User: The target is a bacterial GGDEF domain-containing protein.

Target sequence: MEEAMKMDLYRYQRYGVPFSISVFYSDSSEVVDVIDRFTRTTDTVVKLDTHVFCVIYGNTGYEEAFKASENILYDMKNEHPHAKVSAGMTSVTTSDIPKDMLQRALHNLGHAIKNDESSVEDDGVIDYLVQNMFNYVN

Starting binder sequence: MIKELIEALEEKMEEVEELLDKAFDMEENAESGSEEAKSIDKMIKALIAEYVKLARALAEAEKEEKQ

All structures and mutation effects here are computed predictions, not measurements.

What does L20R do in the binder?

Reply: L20R is predicted to be neutral, so the starting design stays. On helix 1, both leucine and arginine only graze target Q103 and L106. Helix 2 gains some packing, while binder E17 loses a backbone hydrogen bond to target Q103.

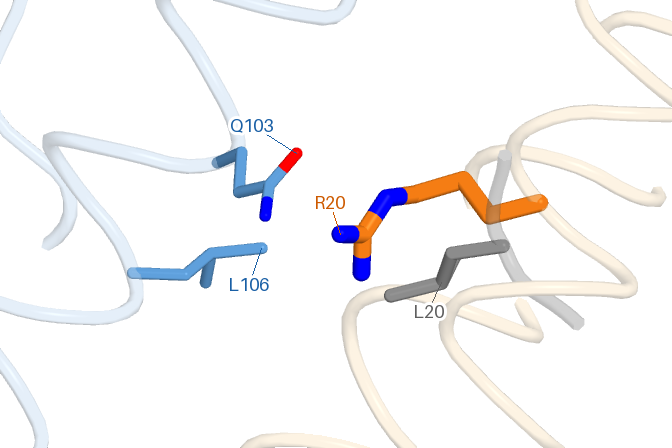
Binder L20R, with the old side chain in gray, the new one in orange, and target Q103 and L106 in blue. Throughout, dashed lines are the polar contacts of just the one model drawn; only those that persist from model to model count as bonds in the text.

User: What about R56V?

Reply: Predicted binding is improved, making this the best design so far. On helix 2, arginine hydrogen-bonds to target Y25 and lies against both Y25 and I113. Valine gives up the bond but keeps both packing partners, which suggests that a compact hydrophobic group suits this patch. Elsewhere, binder D41, I48 and A49 gain contacts with target M1, L102 and D49, respectively, while packing against target K114 is lost.

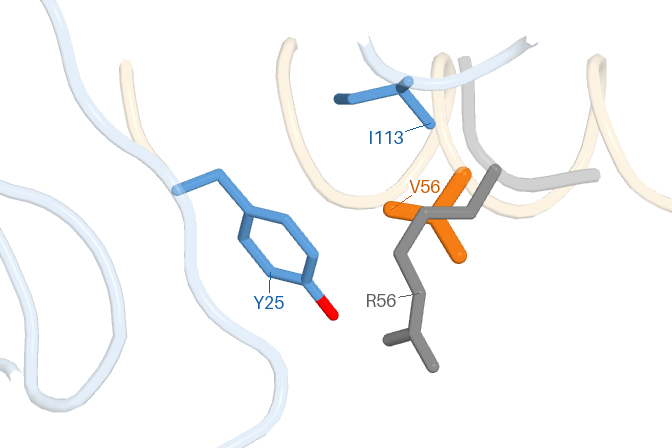
Binder R56V beside target Y25 and I113.

User: With R56V in place, how does A49E+K63R fare?

Reply: The pair is predicted to be strongly deleterious and is dropped. On helix 2, binder A49 rests against target D49, and glutamate puts a negative charge beside that acid. Binder R63, like the lysine before it, forms a salt bridge with target D116, but it also lies near the positive target K84. Repulsion at either site could be responsible.

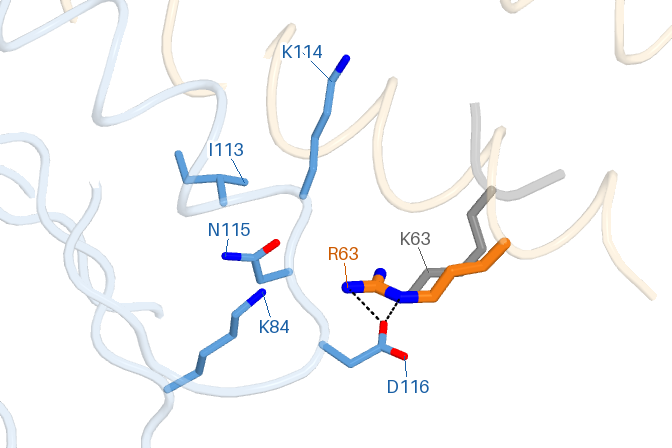
Binder K63R with target K84, K114 and D116.

User: And D25G?

Reply: Predicted binding is unchanged, and D25 stays. Glycine removes a salt bridge from helix 1 to target K99, and binder D21 stops packing against that lysine. The bridge therefore seems dispensable in this design.

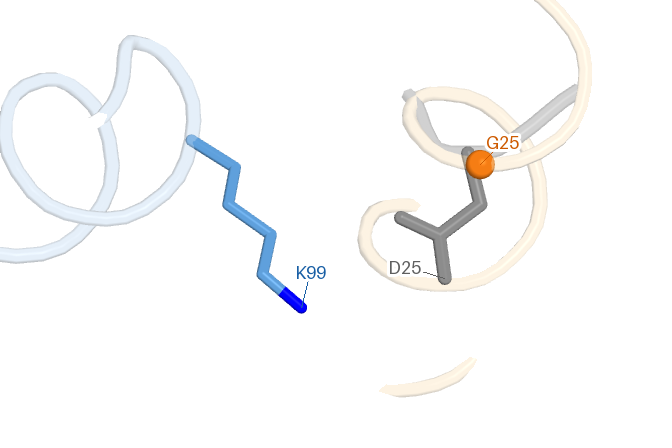
Binder D25G near target K99.

User: What happens with D21Q+E28G?

Reply: This design is predicted to be neutral and is not kept. On helix 1, Q21 still leans on target K99 but trades the aspartate's salt bridge for a hydrogen bond to target Q103, perhaps an even exchange. Binder position 28 hardly reaches target E2 with either residue.

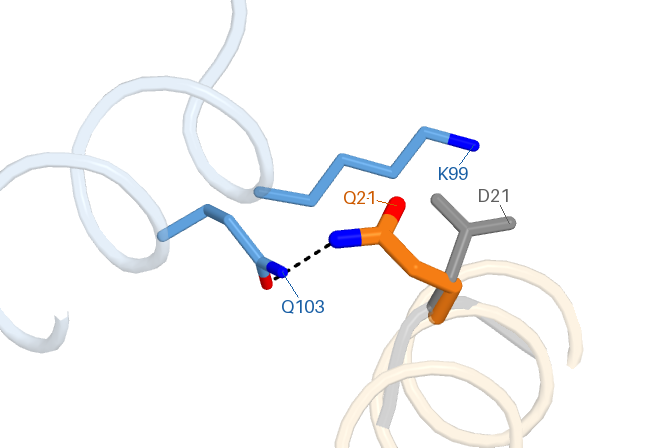
Binder D21Q with target K99 and Q103.

User: How about E28R+A49K?

Reply: Affinity is expected to stay about the same, so neither is adopted. Binder K49 keeps the alanine's contact with target D49 and adds target L48. Binder position 28 goes from skimming target E2 to placing a positive charge near target K99. The effects may cancel, or both may be small.

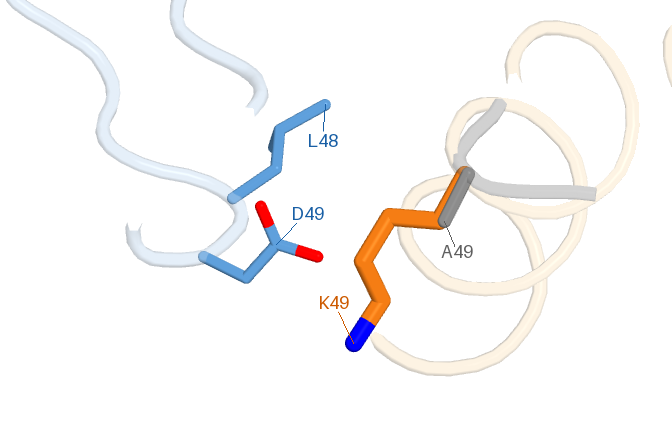
Binder A49K beside target L48 and D49.

User: What does V52A+E62D do?

Reply: The design is predicted to bind more weakly and is set aside. Both mutations shorten helix 2 side chains. Binder V52 touches target Y25, V52 and L109, whereas alanine reaches only target V52. Binder D62 loses the salt bridge that glutamate makes with target K114. Either loss could matter, and a new bridge from binder K53 to target D49 apparently does not compensate.

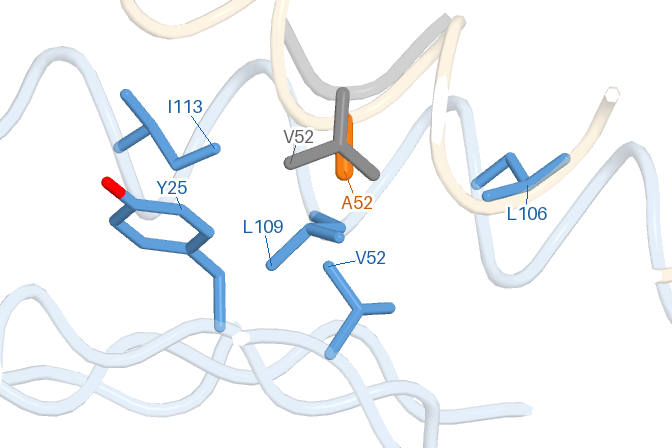
Binder V52A among target Y25, V52, L106, L109 and I113.

User: And S32D?

Reply: It is predicted to be neutral, so serine stays. This binder loop residue goes from brushing target E3 to forming a salt bridge with target K6. Charge pairs exposed to water often contribute little, which may apply here.

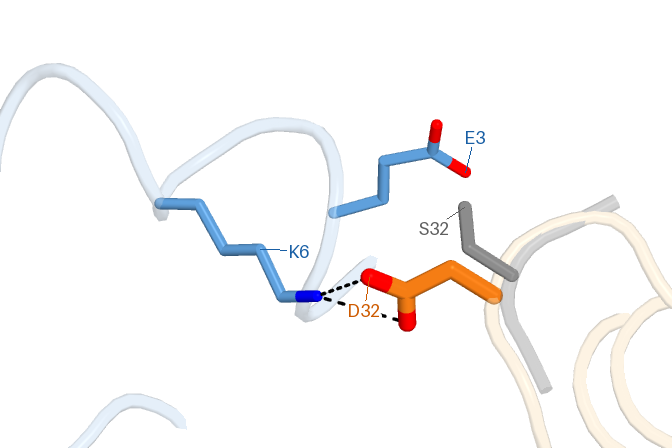
Binder S32D with target E3 and K6.

User: What comes of D21S+F24M?

Reply: Together they are expected to enhance affinity, and they join R56V in the best design so far. On helix 1, S21 replaces the aspartate's salt bridge and packing at target K99 with a hydrogen bond. Binder M24 keeps the phenylalanine's contacts with target E2, K99 and L102 and adds P98. Binder L20 now meets target L102, and binder E27 and E28 gain contacts with target E2. A flexible methionine and a small serine may let the helix settle more snugly, though neither can be credited alone.

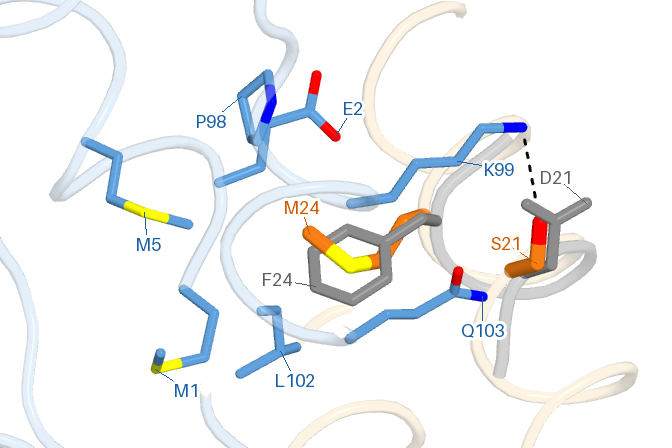
Binder D21S+F24M with target E2, P98, K99, L102 and Q103.

User: On that background, what does I48V do?

Reply: Predicted binding is unchanged, and isoleucine is retained. On helix 2, it contacts target L48 and L102, while valine contacts target L48 and L106. This leucine-rich surface seems to accept either of these similarly branched side chains.

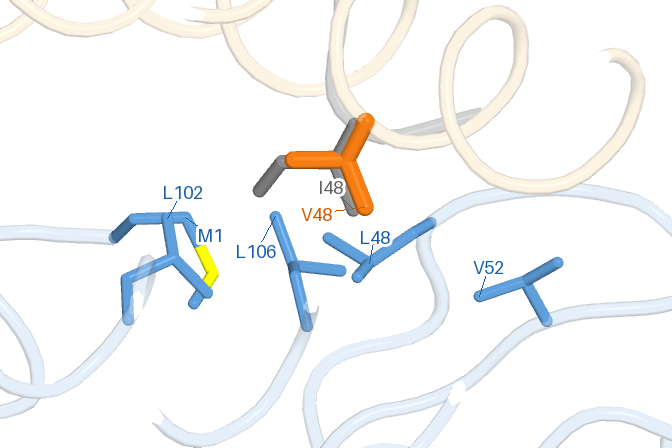
Binder I48V facing target L48, L102 and L106.

User: What about E17M+E27M?

Reply: This design is predicted to bind more tightly and becomes the best design so far. On helix 1, M17 loses the glutamate's hydrogen bond to target H107 but still lies against Q103 and H107, adding contact with target L106 and a backbone hydrogen bond to Q103. Binder M27 rests on target E2, giving up a hydrogen bond to its backbone but removing a close pair of negative charges. Some other contacts with target M1 and E2 disappear. Added hydrophobic contact, reduced repulsion or both could explain the gain.

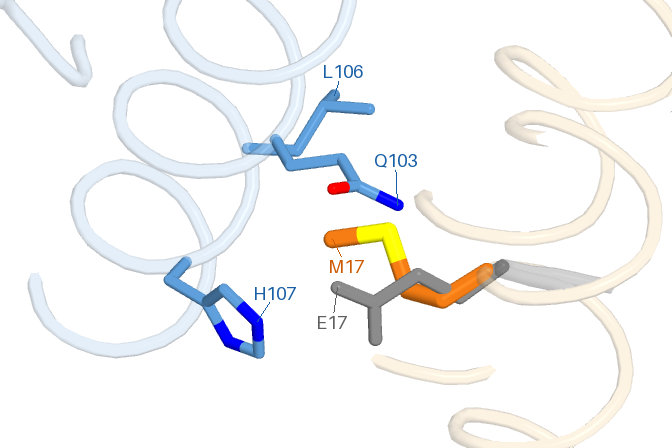
Binder E17M beside target Q103, L106 and H107.

User: What if that is followed by M17Y?

Reply: Predicted binding is sharply reduced, so M17 stays. Tyrosine keeps the interactions with target Q103 and adds a hydrogen bond to its backbone, but no longer packs against target L106 or H107. A rigid ring probably cannot follow this surface as methionine does.

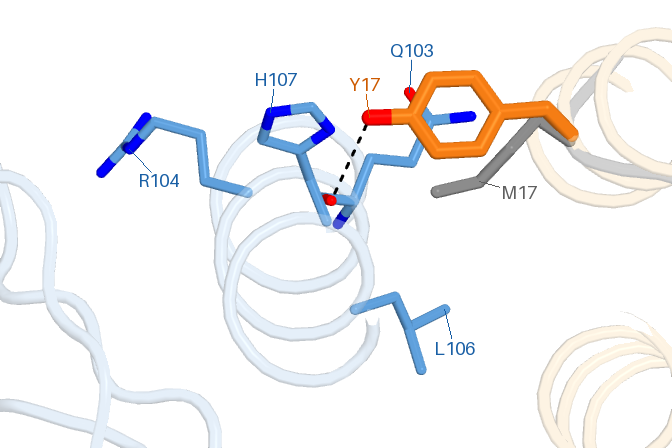
Binder M17Y with target Q103, R104, L106 and H107.

User: How does K12L+A57Q fare?

Reply: The pair is predicted to be neutral and is not carried forward. Neither position 12 on helix 1 nor position 57 on helix 2 has a lasting contact with the target, before or after mutation.

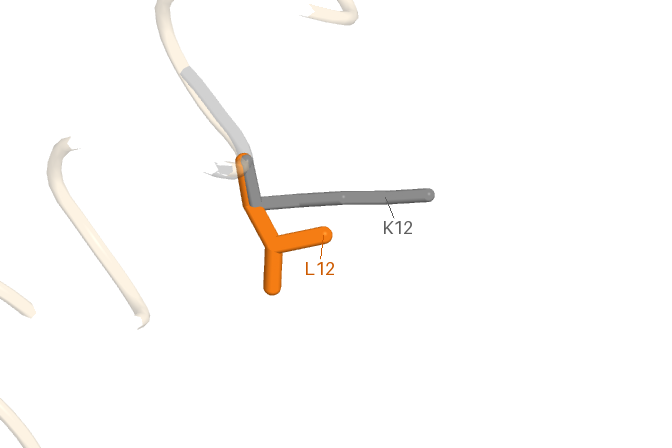
Binder K12L, with no target residue close enough to show.

User: And A57Q alone?

Reply: It too leaves predicted binding unchanged, and alanine stays. Neither side chain engages the target, and comparison with the previous design suggests that K12L also has little effect.

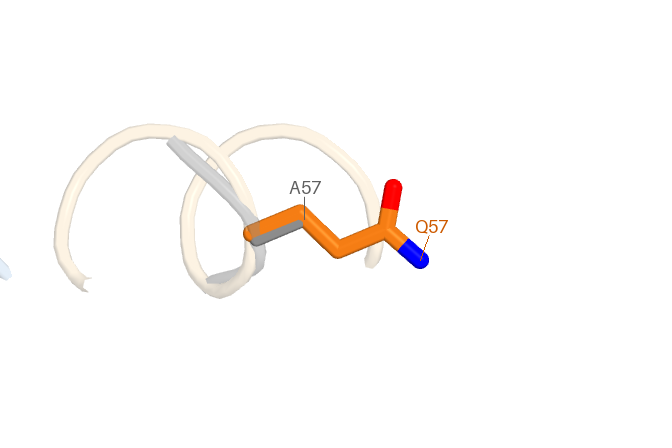
Binder A57Q, with no target residue in range.

User: What does A59L do?

Reply: A59L is expected to reduce affinity greatly and is discarded. On helix 2, alanine nestles against target I113 and K114, while leucine keeps only K114. There appears to be room for just a small side chain here.

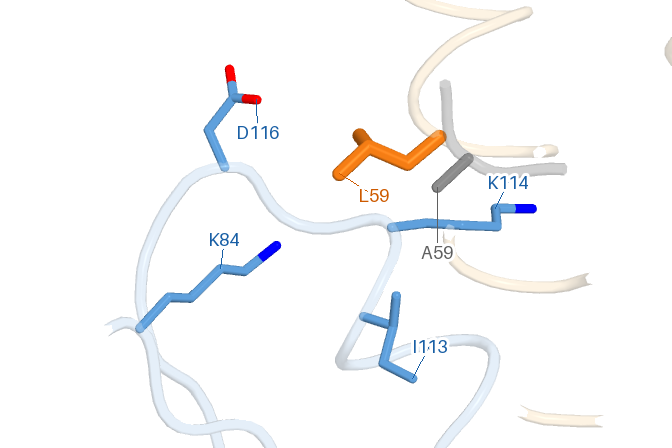
Binder A59L among target K84, I113, K114 and D116.

User: How about D41Y+A55R?

Reply: These helix 2 mutations are predicted to be deleterious together and are not kept. Binder Y41 reaches target E2, where aspartate has no stable contact. Binder A55 only skims target G110 and I113, whereas arginine presses on G110, hydrogen-bonds to target H107 and brings its charge near target K114. Binder L58 and E62 stop packing against K114, and binder M17 loses its backbone hydrogen bond. Crowding or repulsion from the arginine is plausible, but the tyrosine may contribute.

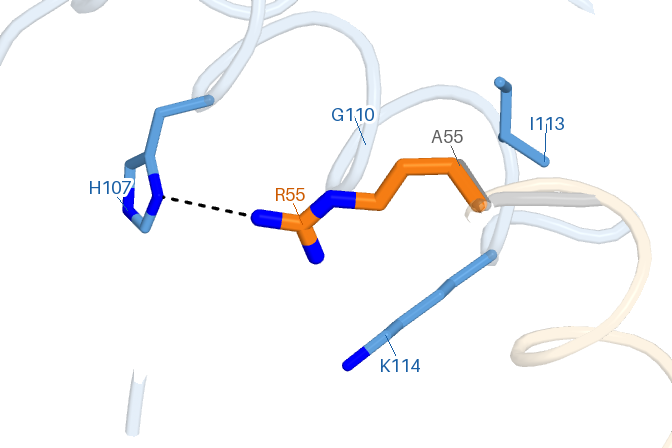
Binder A55R with target H107, G110, I113 and K114.

User: What happens with E28P+I48F?

Reply: Predicted binding is reduced, so both are dropped. Proline removes the salt bridge that binder E28 now makes with target K6, and it may distort helix 1. Binder F48 touches target L48, L102 and L106, just as isoleucine does. Binder L20 loses target L102, and binder M24 trades target P98 for Q103. Either the proline or the bulky ring could cause that shift.

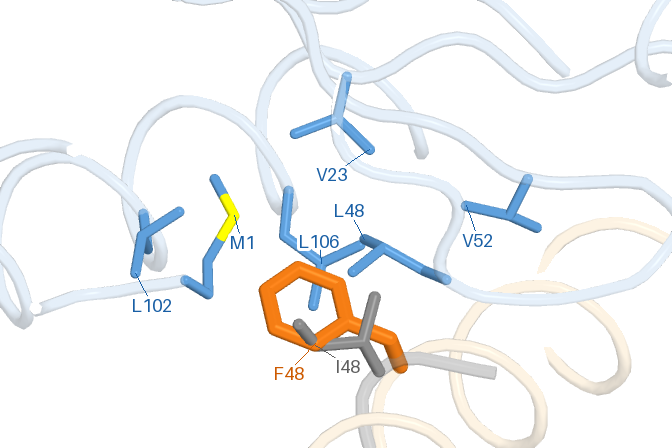
Binder I48F near target L48, V52, L102 and L106.

User: And I48L?

Reply: The design is predicted to bind much more weakly, and I48 remains. Leucine meets the same target residues, L48, L102 and L106, so its own contacts do not explain the result. Elsewhere, binder M17 loses its backbone hydrogen bond to target Q103, and binder L20 and K45 lose packing against target L102 and L48, respectively. Since valine is tolerated in an earlier design, branching at the beta carbon, next to the backbone, may help seat the helices.

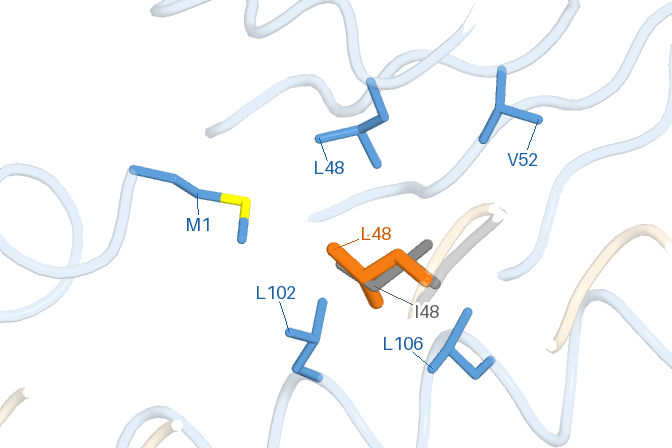
Binder I48L with target L48, V52, L102 and L106.

User: Which design is best overall?

Reply: It carries E17M+D21S+F24M+E27M+R56V. It is predicted to bind far more tightly than the starting design, and its interface is modelled with confidence.

Final binder sequence: MIKELIEALEEKMEEVMELLSKAMDMMENAESGSEEAKSIDKMIKALIAEYVKLAVALAEAEKEEKQ

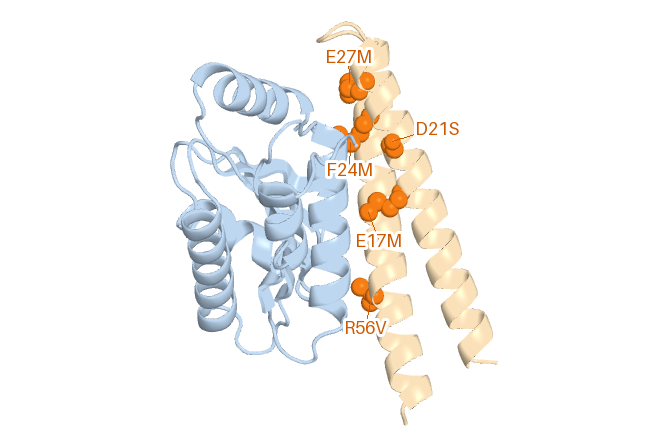
The final complex, with the target in pale blue, the binder in pale orange and the mutated side chains as orange spheres.

User: What does this target want from a binder?

Reply: The predictions favor hydrophobic side chains of the right shape on both helices. On helix 1, they favor flexible methionines at 17, against target Q103, L106 and H107, at 24, against target P98, K99 and L102, and at 27, against target E2, along with serine at 21 facing target K99. These mutations arrive in pairs, so their individual shares are uncertain.

On helix 2, they favor isoleucine or valine at 48 against the target's leucines, valine at 56 against target Y25 and I113, and a small alanine at 59. Binder V52 and the E62 salt bridge to target K114 seem worth keeping, although they are only tested together.

The predictions disfavor tyrosine at binder position 17 and leucine at 48 or 59. Less certainly, they argue against an acid facing target D49, arginine at binder 55 or 63, and proline at 28 combined with phenylalanine at 48. Adding a salt bridge at binder 32 or removing one at 25 makes little predicted difference.